# Side-chain substitutions in a minibinder against a siderophore-interacting protein

The site posed a problem of mixed chemistry. Aromatic and proline side chains lay close to carboxylates and arginines, so a binder had to cover nonpolar surface while accommodating charges of both signs. The target was a siderophore-interacting protein C-terminal domain-containing protein from Actinomycetes, possibly represented here by a single domain.

Target sequence: MLPPRLVGAGSIDQGRGWRGLPSDWQLIVADESGLPAAAGILRDMPREAVGHALIELFDERDRQHVDAPEGMTVHWLIRDPAMPPGTRALPYLQALDLPGGVAYAFVVGEQALATGARRHLVRERGIDRRQVTFSGYWKRGAATIG

Starting 70-residue minibinder: DDEEFFRENFERFARDFKEWFERYKRRYSRVRRRRFLKRYRDAFKPYYEASGPGSEAARRFLEFLERELR

The predicted pose of the binder on its target:
């Protein structure tokens, strides 16, 4: 028996770029720059939401309370600041056992993390590219911010 | 497409951070939030500086971080 589709995940939060497309489960992937957006999305999403949030941190002591739905598992991934964003989150995502059904994924942060996660989700996990929203704030070693 | 992402407004990031930070400040002590901000600034400052002339929004955001750390 497939779980019901979570309609509330379709809410629009245009301030953070979260589209909330109809889905059975949600995925959030963020580096440290994406933590504010991820925290806000987790706080505002329907309490019936299920899925995973992968969030990179610089230090174990920077773990914080996030008002996430009970069905959302938040994974805090400590990354050496000297390494590029995504160094912890991408391998973790690649190894993670993901739910079946229709996904909605939101990837936020540095370009390599965002493009790497989207590529994996579309090419390796078969997720429809239109069900993956990604928002790059910046690019490591680049002169532009947009 | 990748270039399209980087044309997104850094101001959205800065707004989201400041909004989140107000909630963070109400929950955590000054000692803990300064520790977090220092790590955040130290890790990201080279990226902001390496962005070249950068946007004015990026410069203002770095100034915000420095003020919160004083």
């Amino acid at each position: 028996m497939l779980p019901p589709r979570l309609v509330g995940a379709g809410s629009i939060d245009q301030g953070r770029g979260w589209r909330g497309l109809p889905s059975d489960w949600q995925l959030i992937v963020a580096d440290e720059s994406g933590l504010p957006a991820a925290a806000g999305i987790l706080r505002d999403m329907p309490r019936e939401a299920v899925g995973h949030a992968l969030i990179e941190l610089f230090d174990e002591r920077d773990r914080q309370h996030v008002d996430a739905p009970e069905g959302m598992t938040v994974h805090w991934l400590i990354r050496d600041p000297a390494m590029p964003p995504g160094t912890r989150a991408l391998p973790y995502l690649q190894a993670l056992d993901l739910p079946g059904g229709v996904a909605y994924a939101f990837v936020v942060g540095e370009q390599a993390l965002a493009t790497g996660a989207r590529r994996h989700l579309v090419r390796e996990r078969g997720i429809d590219r239109r069900q993956v929203t990604f928002s790059g704030y910046w690019k490591r070693g680049a002169a532009t911010i947009g | 497409d990748d270039e399209e992402f980087f044309r997104e407004n850094f101001e959205r990031f800065a707004r989201d951070f400041k909004e989140w930070f107000e909630r963070y400040k109400r929950r955590y002590s000054r000692v803990r939030r300064r520790r977090f901000l220092k790590r955040y600034r130290d890790a990201f400052k080279p990226y902001y500086e390496a962005s070249g002339p950068g946007s004015e929004a990026a410069r203002r955001f770095l100034e915000f971080l420095e003020r919160e750390l004083r």

All structures and binding outcomes were computed, and none was measured. The binder met the target mainly through two helices joined by a loop. In each trial, a script made substitutions in the incumbent, the best design up to that point, and the variant was compared with it.

## Helix 2 and the connecting loop

Trial 1 put tyrosine in place of Ala43, a helix 2 residue that rested against the target's Phe58. The variant was a better predicted binder and became the incumbent. Tyrosine kept that contact and also reached the target's Pro81 and Trp138. Its ring probably filled space among these cyclic side chains that a methyl group had left empty.

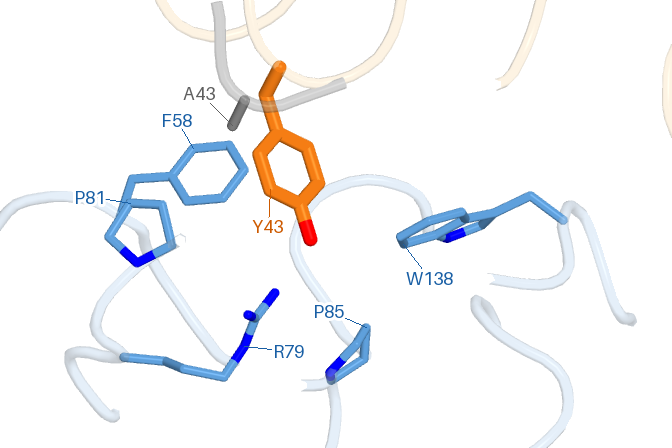
Tyrosine in place of Ala43 near the target's Phe58, Pro81 and Trp138, with the old side chain gray, the new one orange and target residues blue. Here and below, any dashes link polar atoms that lie close in one sampled model; the text goes by what most predictions agree on, which may be fewer bonds.

In trial 2, arginine took the place of Tyr28, a loop residue that lay against the target's Gln64 and hydrogen-bonded to the His65 backbone. The result was a far poorer predicted binder. Arginine bonded to the target's Arg63 backbone instead, and the binder's neighboring Arg27 left His65. In this sequence context, the new bond apparently did not compensate for the loop's lost packing.

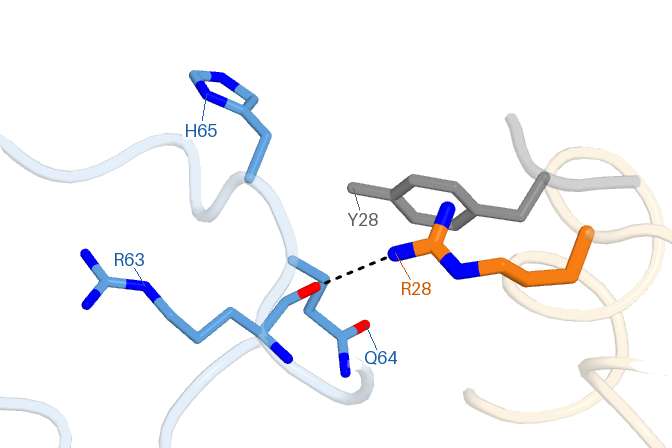
Arginine in place of Tyr28, with the target's Arg63, Gln64 and His65.

## The face of helix 1

Trial 3 introduced tyrosine in place of Phe6, which lay against the target's Tyr137 and Trp138. This gave a comparable predicted binder, and the incumbent stayed. Tyrosine preserved both contacts, hydrogen-bonded to the target's Gln111 and reached Gly136 and Ile145. The new bond may only have repaid the cost of removing water from the hydroxyl.

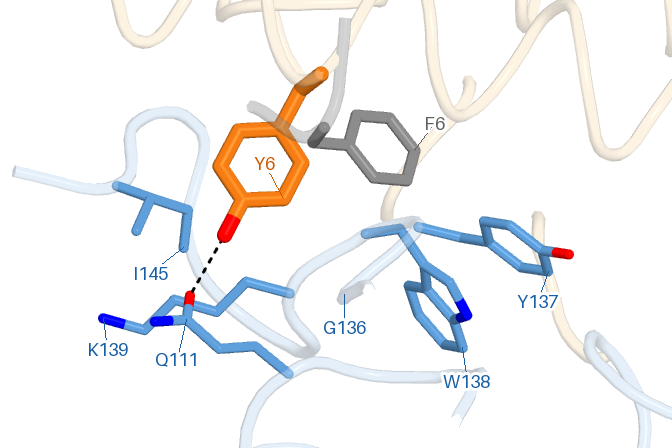
Tyrosine in place of Phe6, with the target's Gln111, Gly136, Tyr137, Trp138 and Ile145.

Valine in place of Phe17, which sat on the target's Pro36, was the substitution in trial 4. It made a much poorer predicted binder. Valine still touched Pro36, but helix 2 lost packing against the target's Ser33, Asp59 and Pro81. The larger ring may have helped position the two helices, and valine is also less suited to a helix.

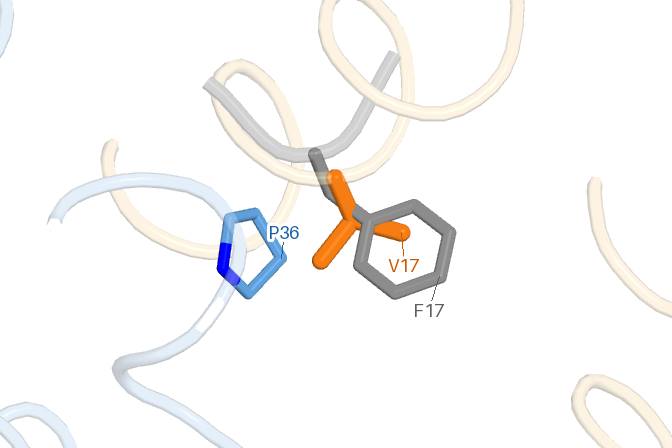
Valine in place of Phe17, beside the target's Pro36.

Trial 5 combined isoleucine in place of Phe6, tryptophan in place of Asp16 and tyrosine in place of Arg32. On the target, the phenylalanine had touched Tyr137 and Trp138; the aspartate had paired with Arg16, touched Ala37 and bonded to Tyr137; and the arginine had bonded to the Arg61 and Arg63 backbones. The variant was a far poorer predicted binder. It could not be placed reliably on the target, and no single substitution could be blamed.

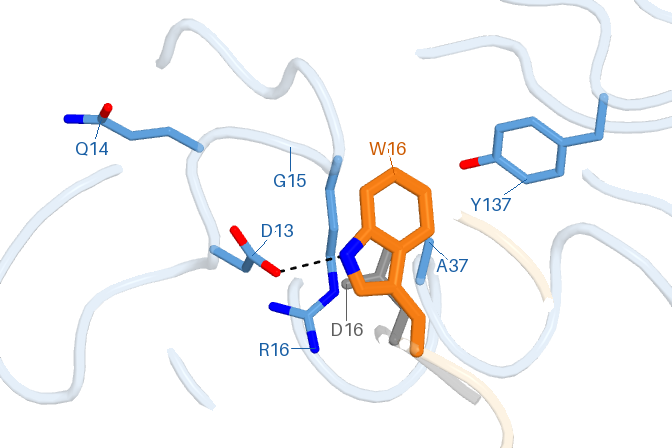
Tryptophan in place of Asp16, with the target's Arg16, Ala37 and Tyr137.

Trial 6 tested arginine in place of Glu19, which formed a salt bridge with the target's Arg16. The variant was neither a better nor a poorer predicted binder and was not kept. Although like charges now lay close together, the reversal was tolerated, perhaps because water screened the pair.

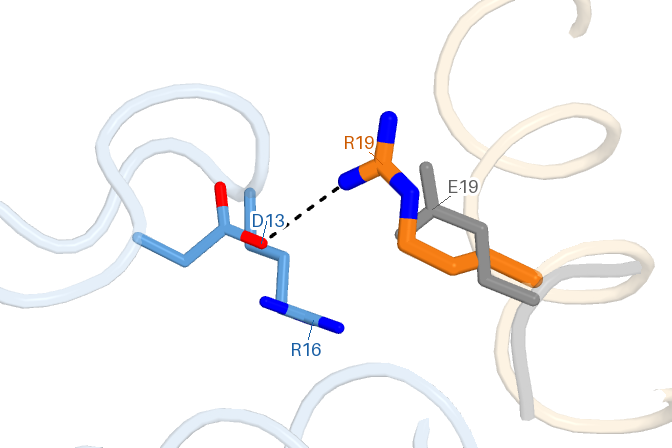
Arginine in place of Glu19, with the target's Asp13 and Arg16.

## The loop and the flanking helices

Trial 7 brought together arginine in place of Tyr28, isoleucine in place of Arg33 and leucine in place of Phe36. The tyrosine had engaged the target's Gln64 and His65, the binder's Arg33 had no consistent partner, and the phenylalanine had touched the target's Asp62. A better predicted binder emerged, and all three substitutions were carried forward.

The new arginine only grazed the target's Arg63 and Gln64, isoleucine made no lasting contact, and leucine still met Asp62. Farther away, the binder's Phe6 and Phe10 gained packing around the target's Trp138. Since the loop substitution had been costly alone, one or both helix 2 substitutions presumably offset it, though the local contacts did not show how.

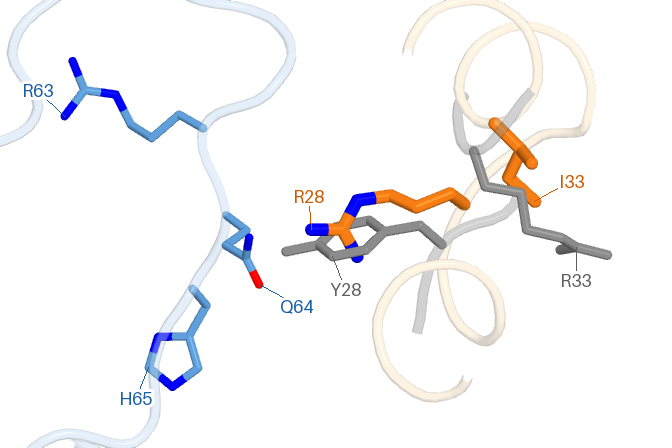
Arginine in place of Tyr28 and isoleucine in place of Arg33, with the target's Arg63, Gln64 and His65.

Trial 8 placed leucine at Asn9, tyrosine at Arg12 and glutamate at Arg23, all in helix 1. The asparagine had hydrogen-bonded to the target's Ser135 and Gly136 and lain against Tyr137. The first arginine had skimmed that region, and the second had rested on the target's Arg43. The variant was a much poorer predicted binder, with no dependable binding arrangement. Even the removal of a like-charge pair did not rescue the combination, and individual effects remained unknown.

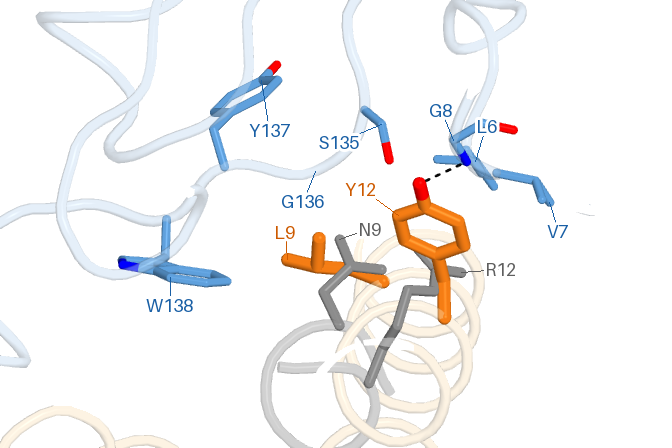
Leucine in place of Asn9 and tyrosine in place of Arg12, near the target's Ser135, Gly136 and Tyr137.

In trial 9, lysine stood in place of Tyr43, which had packed against the target's Phe58 and Trp138 and hydrogen-bonded to Arg79. This produced a far poorer predicted binder. Lysine formed a salt bridge with the target's Glu32 and still touched Trp138, but both it and the binder's Tyr40 lost Phe58. A flexible, charged chain seemed an inadequate replacement for a broad ring.

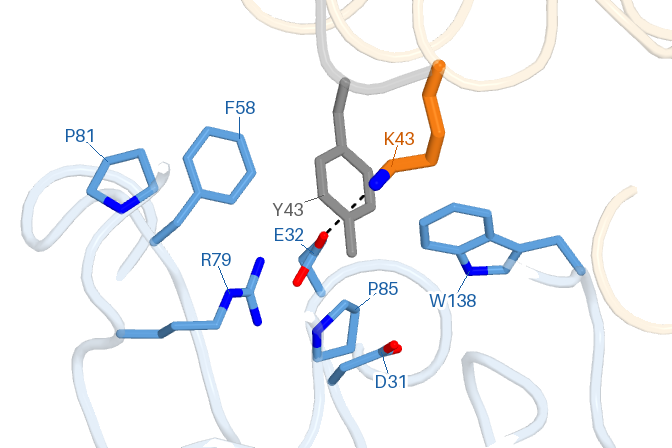
Lysine in place of Tyr43, with the target's Glu32, Phe58, Arg79 and Trp138.

Trial 10 introduced tryptophan in place of Phe10, leucine in place of Glu19 and phenylalanine in place of Arg39. The original ring had touched the target's Trp138 and the glutamate had paired with its Arg16, while the arginine had lain on its Phe58 and bridged to Asp59 and Asp62. The outcome was a much poorer predicted binder whose placement was uncertain. Because trial 6 had shown the glutamate to be replaceable, added bulk at position 10 or lost charge at position 39 seemed likelier causes.

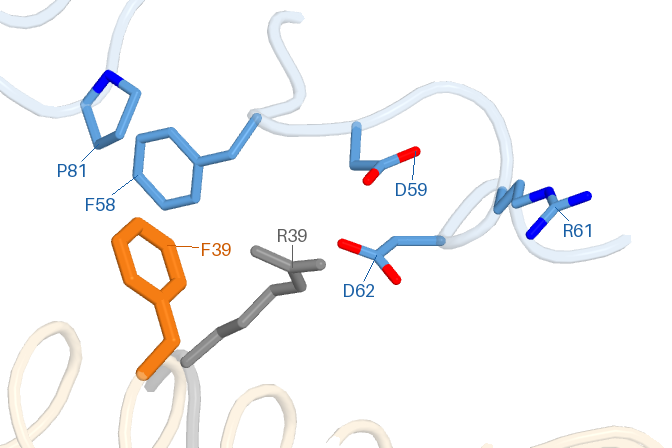
Phenylalanine in place of Arg39, with the target's Phe58, Asp59, Arg61 and Asp62.

Trial 11 examined serine in place of Asn9, the binder's hydrogen-bonding partner for the target's Ser135 and Gly136. The variant was about as good a predicted binder as the incumbent, which was retained. Serine made only glancing contact with the target's Gly136 and Tyr137. The lost bonds may have contributed little, or been balanced by new salt bridges from helix 1 to the target's Arg16 and Arg43.

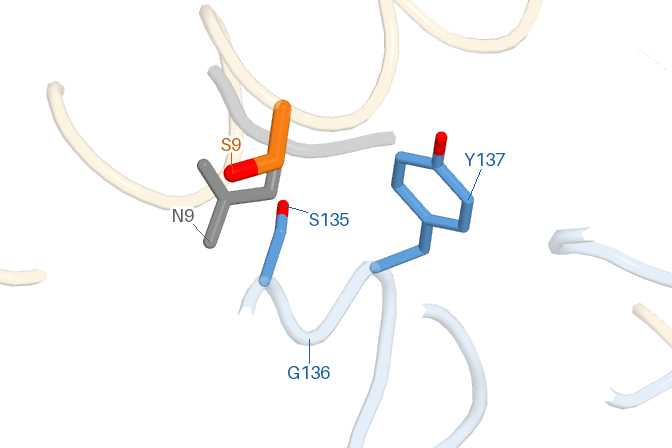
Serine in place of Asn9, with the target's Ser135, Gly136 and Tyr137.

## Surfaces around the target's Pro36 and Trp138

Trial 12 put valine in place of Asp16, which by then only brushed the target's Arg16, Pro36, Ala37 and Tyr137. This was a better predicted binder and took over as incumbent. Valine packed against the first three of these, and the binder's Tyr43 gained contacts with the target's Asp31, Ser33 and Pro85. A compact hydrocarbon probably suited the proline and alanine surface better than a carboxylate, which is costly to bury.

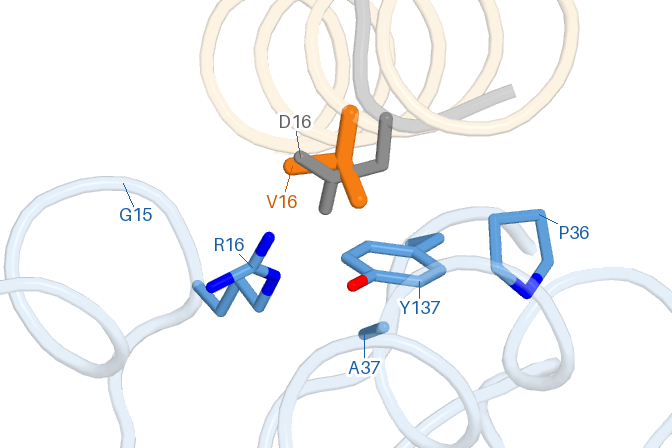
Valine in place of Asp16, with the target's Arg16, Pro36, Ala37 and Tyr137.

Trial 13 combined valine in place of Phe10, glutamine in place of Tyr24 and tryptophan in place of Leu36. The phenylalanine had lain on the target's Trp138; the tyrosine had lightly touched its Gln64, and the leucine its Phe58 and Asp62. Together they yielded a far poorer predicted binder. Valine scarcely reached Trp138, glutamine stayed marginal, and tryptophan settled on Phe58, while the binder's Arg35 lost its salt bridge to Asp62. Either the smaller residue in helix 1 or the bulkier one in helix 2 could have contributed.

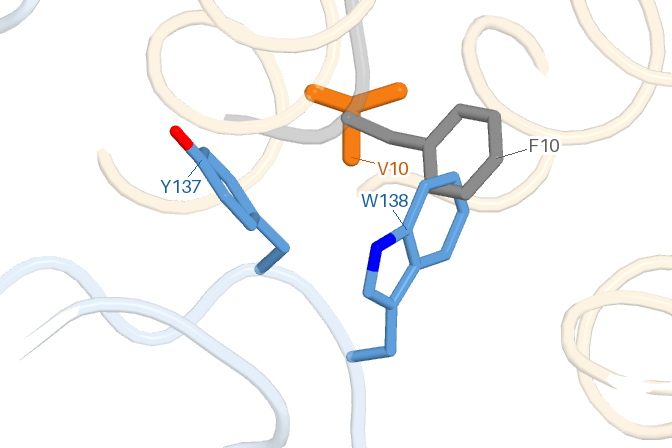
Valine in place of Phe10, with the target's Tyr137 and Trp138.

Trial 14 put tyrosine in place of Val16, histidine in place of Arg35 and alanine in place of Phe44. On the target, the valine had covered Arg16, Pro36 and Ala37, the arginine had engaged Arg61 and Asp62, and the phenylalanine had touched Ser33 and Trp138. The variant was a much poorer predicted binder and sat differently on the target. Tyrosine extended to the target's Ala9 and Gly40, whereas histidine and alanine had no stable partners. Crowding on one helix and lost anchors on the other were both plausible causes.

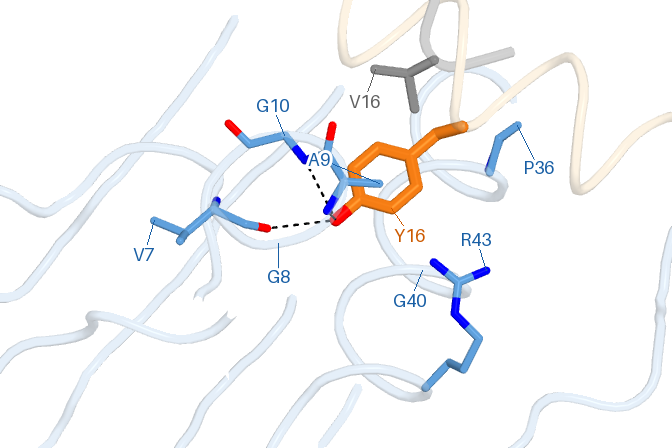
Tyrosine in place of Val16, with the target's Ala9, Pro36 and Gly40.

## The face of helix 2

Trial 15 introduced glutamate in place of Arg32, leucine in place of Arg35 and asparagine in place of Phe44. The arginines had bonded to the target's backbone at Arg63 and Arg61, respectively, and the second had also paired with Asp62. The ring had met the target's Ser33 and Trp138. A far poorer predicted binder resulted, without a trustworthy model of the complex. Polar and aromatic contacts had been removed together, so their contributions could not be separated.

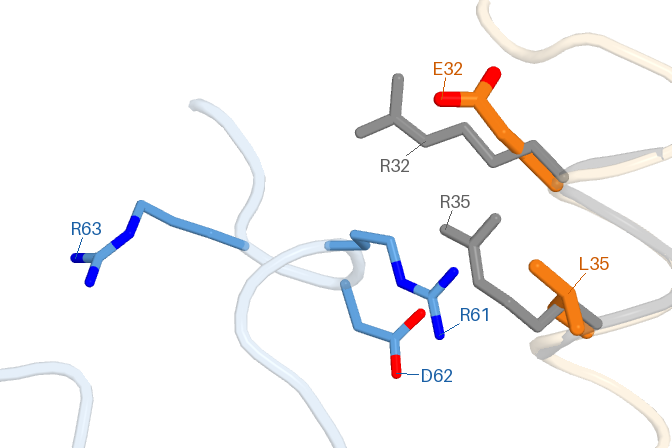
Glutamate in place of Arg32 and leucine in place of Arg35, overlaid on the earlier design's pose near the target's Arg61, Asp62 and Arg63.

Trial 16 used tyrosine in place of Arg23, methionine in place of Arg39 and threonine in place of Ala50. The first arginine had lain on the target's Arg43, the second had bridged to its Asp59 and Asp62, and the alanine had no regular contact. This too was a much poorer predicted binder with an unresolved position. Methionine could not form those salt bridges, a possible but unisolated cause.

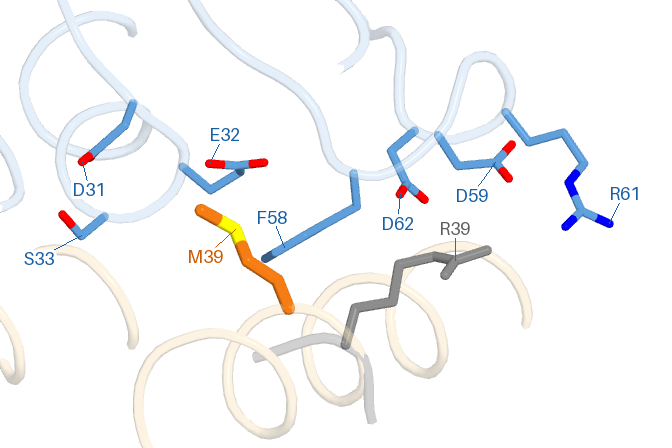
Methionine in place of Arg39, overlaid on the earlier design's pose near the target's Phe58, Asp59 and Asp62.

Trial 17 tested tryptophan in place of Phe44, which packed against the target's Ser33 and Trp138. The variant proved a far poorer predicted binder. Tryptophan kept both partners, but the binder's adjacent Tyr43 lost its hydrogen bonds to the target's Asp31 and Glu32. The larger ring probably displaced its neighbor.

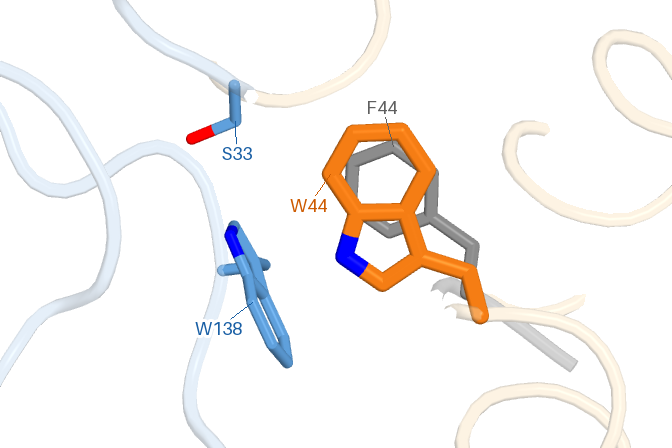
Tryptophan in place of Phe44, with the target's Ser33 and Trp138.

Trial 18 combined tryptophan in place of Arg39, asparagine in place of Tyr40 and arginine in place of Tyr43. The original arginine had paired with the target's Asp59 and Asp62, and both tyrosines had bonded to its Glu32 and touched Phe58. The combination was a much poorer predicted binder. Tryptophan lay on the target's Phe58 and Pro81, asparagine lost steady contact, and the new arginine paired with Glu32. That pairing echoed the lysine in trial 9, although here the loss could not be assigned to one position.

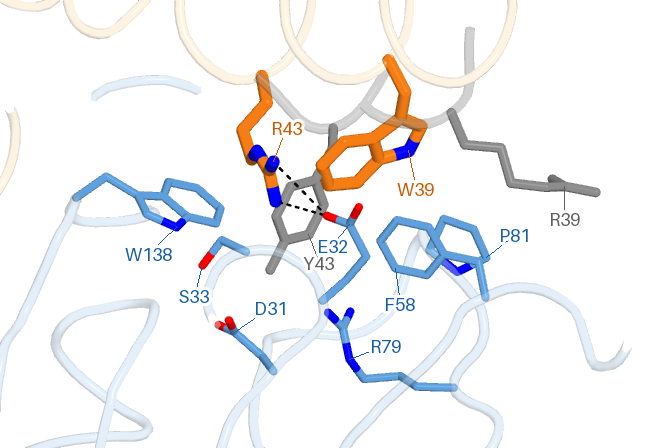
Tryptophan in place of Arg39 and arginine in place of Tyr43, with the target's Glu32, Phe58, Pro81 and Trp138.

Trial 19 put tryptophan in place of Tyr40, which hydrogen-bonded to the target's Glu32 backbone and packed against Glu32 and Phe58. It gave a poorer predicted binder. Tryptophan touched the target's Glu32 and Ser33 but lacked the hydrogen bond and the Phe58 contact, and the binder's Arg35 lost its bonds to Arg61 and Asp62. Tyrosine's shape and hydroxyl apparently fitted better.

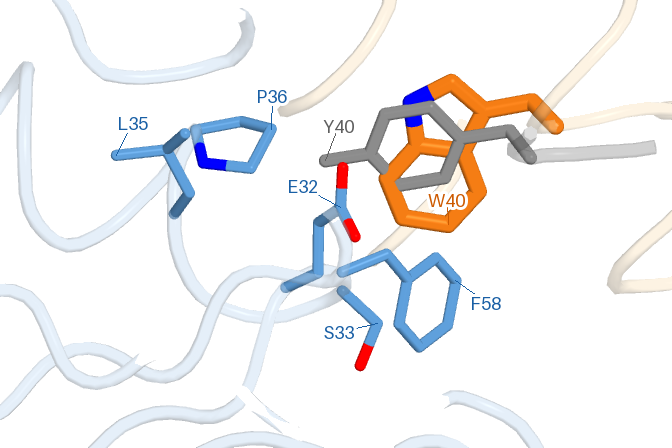
Tryptophan in place of Tyr40, with the target's Glu32, Ser33 and Phe58.

## The assembled interface

The best design overall came from trial 12. It carried Val16, Arg28, Ile33, Leu36 and Tyr43, had a confidently modelled interface, and was a far better predicted binder than the starting design.

Final sequence: DDEEFFRENFERFARVFKEWFERYKRRRSRVRIRRLLKRYRDYFKPYYEASGPGSEAARRFLEFLERELR

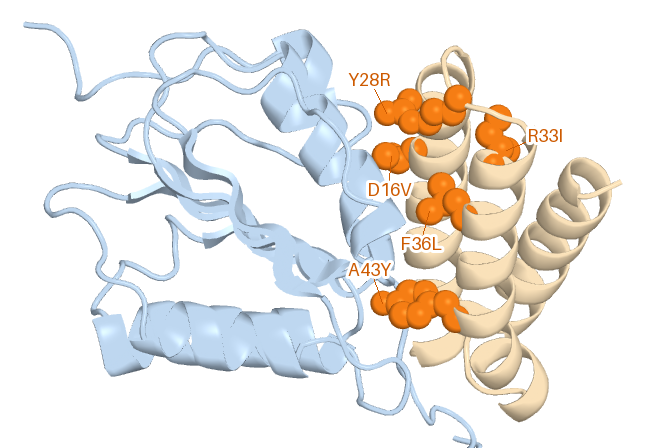
The whole final complex, with the target pale blue, the binder pale orange and side chains that differ from the start as orange spheres.

The predictions favored a closely fitted aromatic center on helix 2: tyrosine at binder position 43, spanning the target's Phe58 and Trp138 and bonding to Asp31 and Glu32, supported by Tyr40 and Phe44. On helix 1, they favored compact, nonpolar valine at position 16 and phenylalanine at position 17, both against the target's Pro36. The binder's Phe6, Phe10 and Phe13 covered the region around the target's Tyr137 and Trp138, and tyrosine served equally at position 6. Arginines at binder positions 35 and 39, facing the target's Asp59 and Asp62, and at position 32, bonding to its backbone, appeared worth keeping, although they were only replaced in combinations.

The predictions disfavored tryptophan at binder positions 40 and 44, valine at position 17, and a positive charge in exchange for the ring at position 43. Arginine at position 28 was favored only together with the substitutions at 33 and 36. Positions 9 and 19 tolerated the loss of their polar bonds, suggesting that predicted binding to this target depended more on well-fitted packing than on every available hydrogen bond or salt bridge.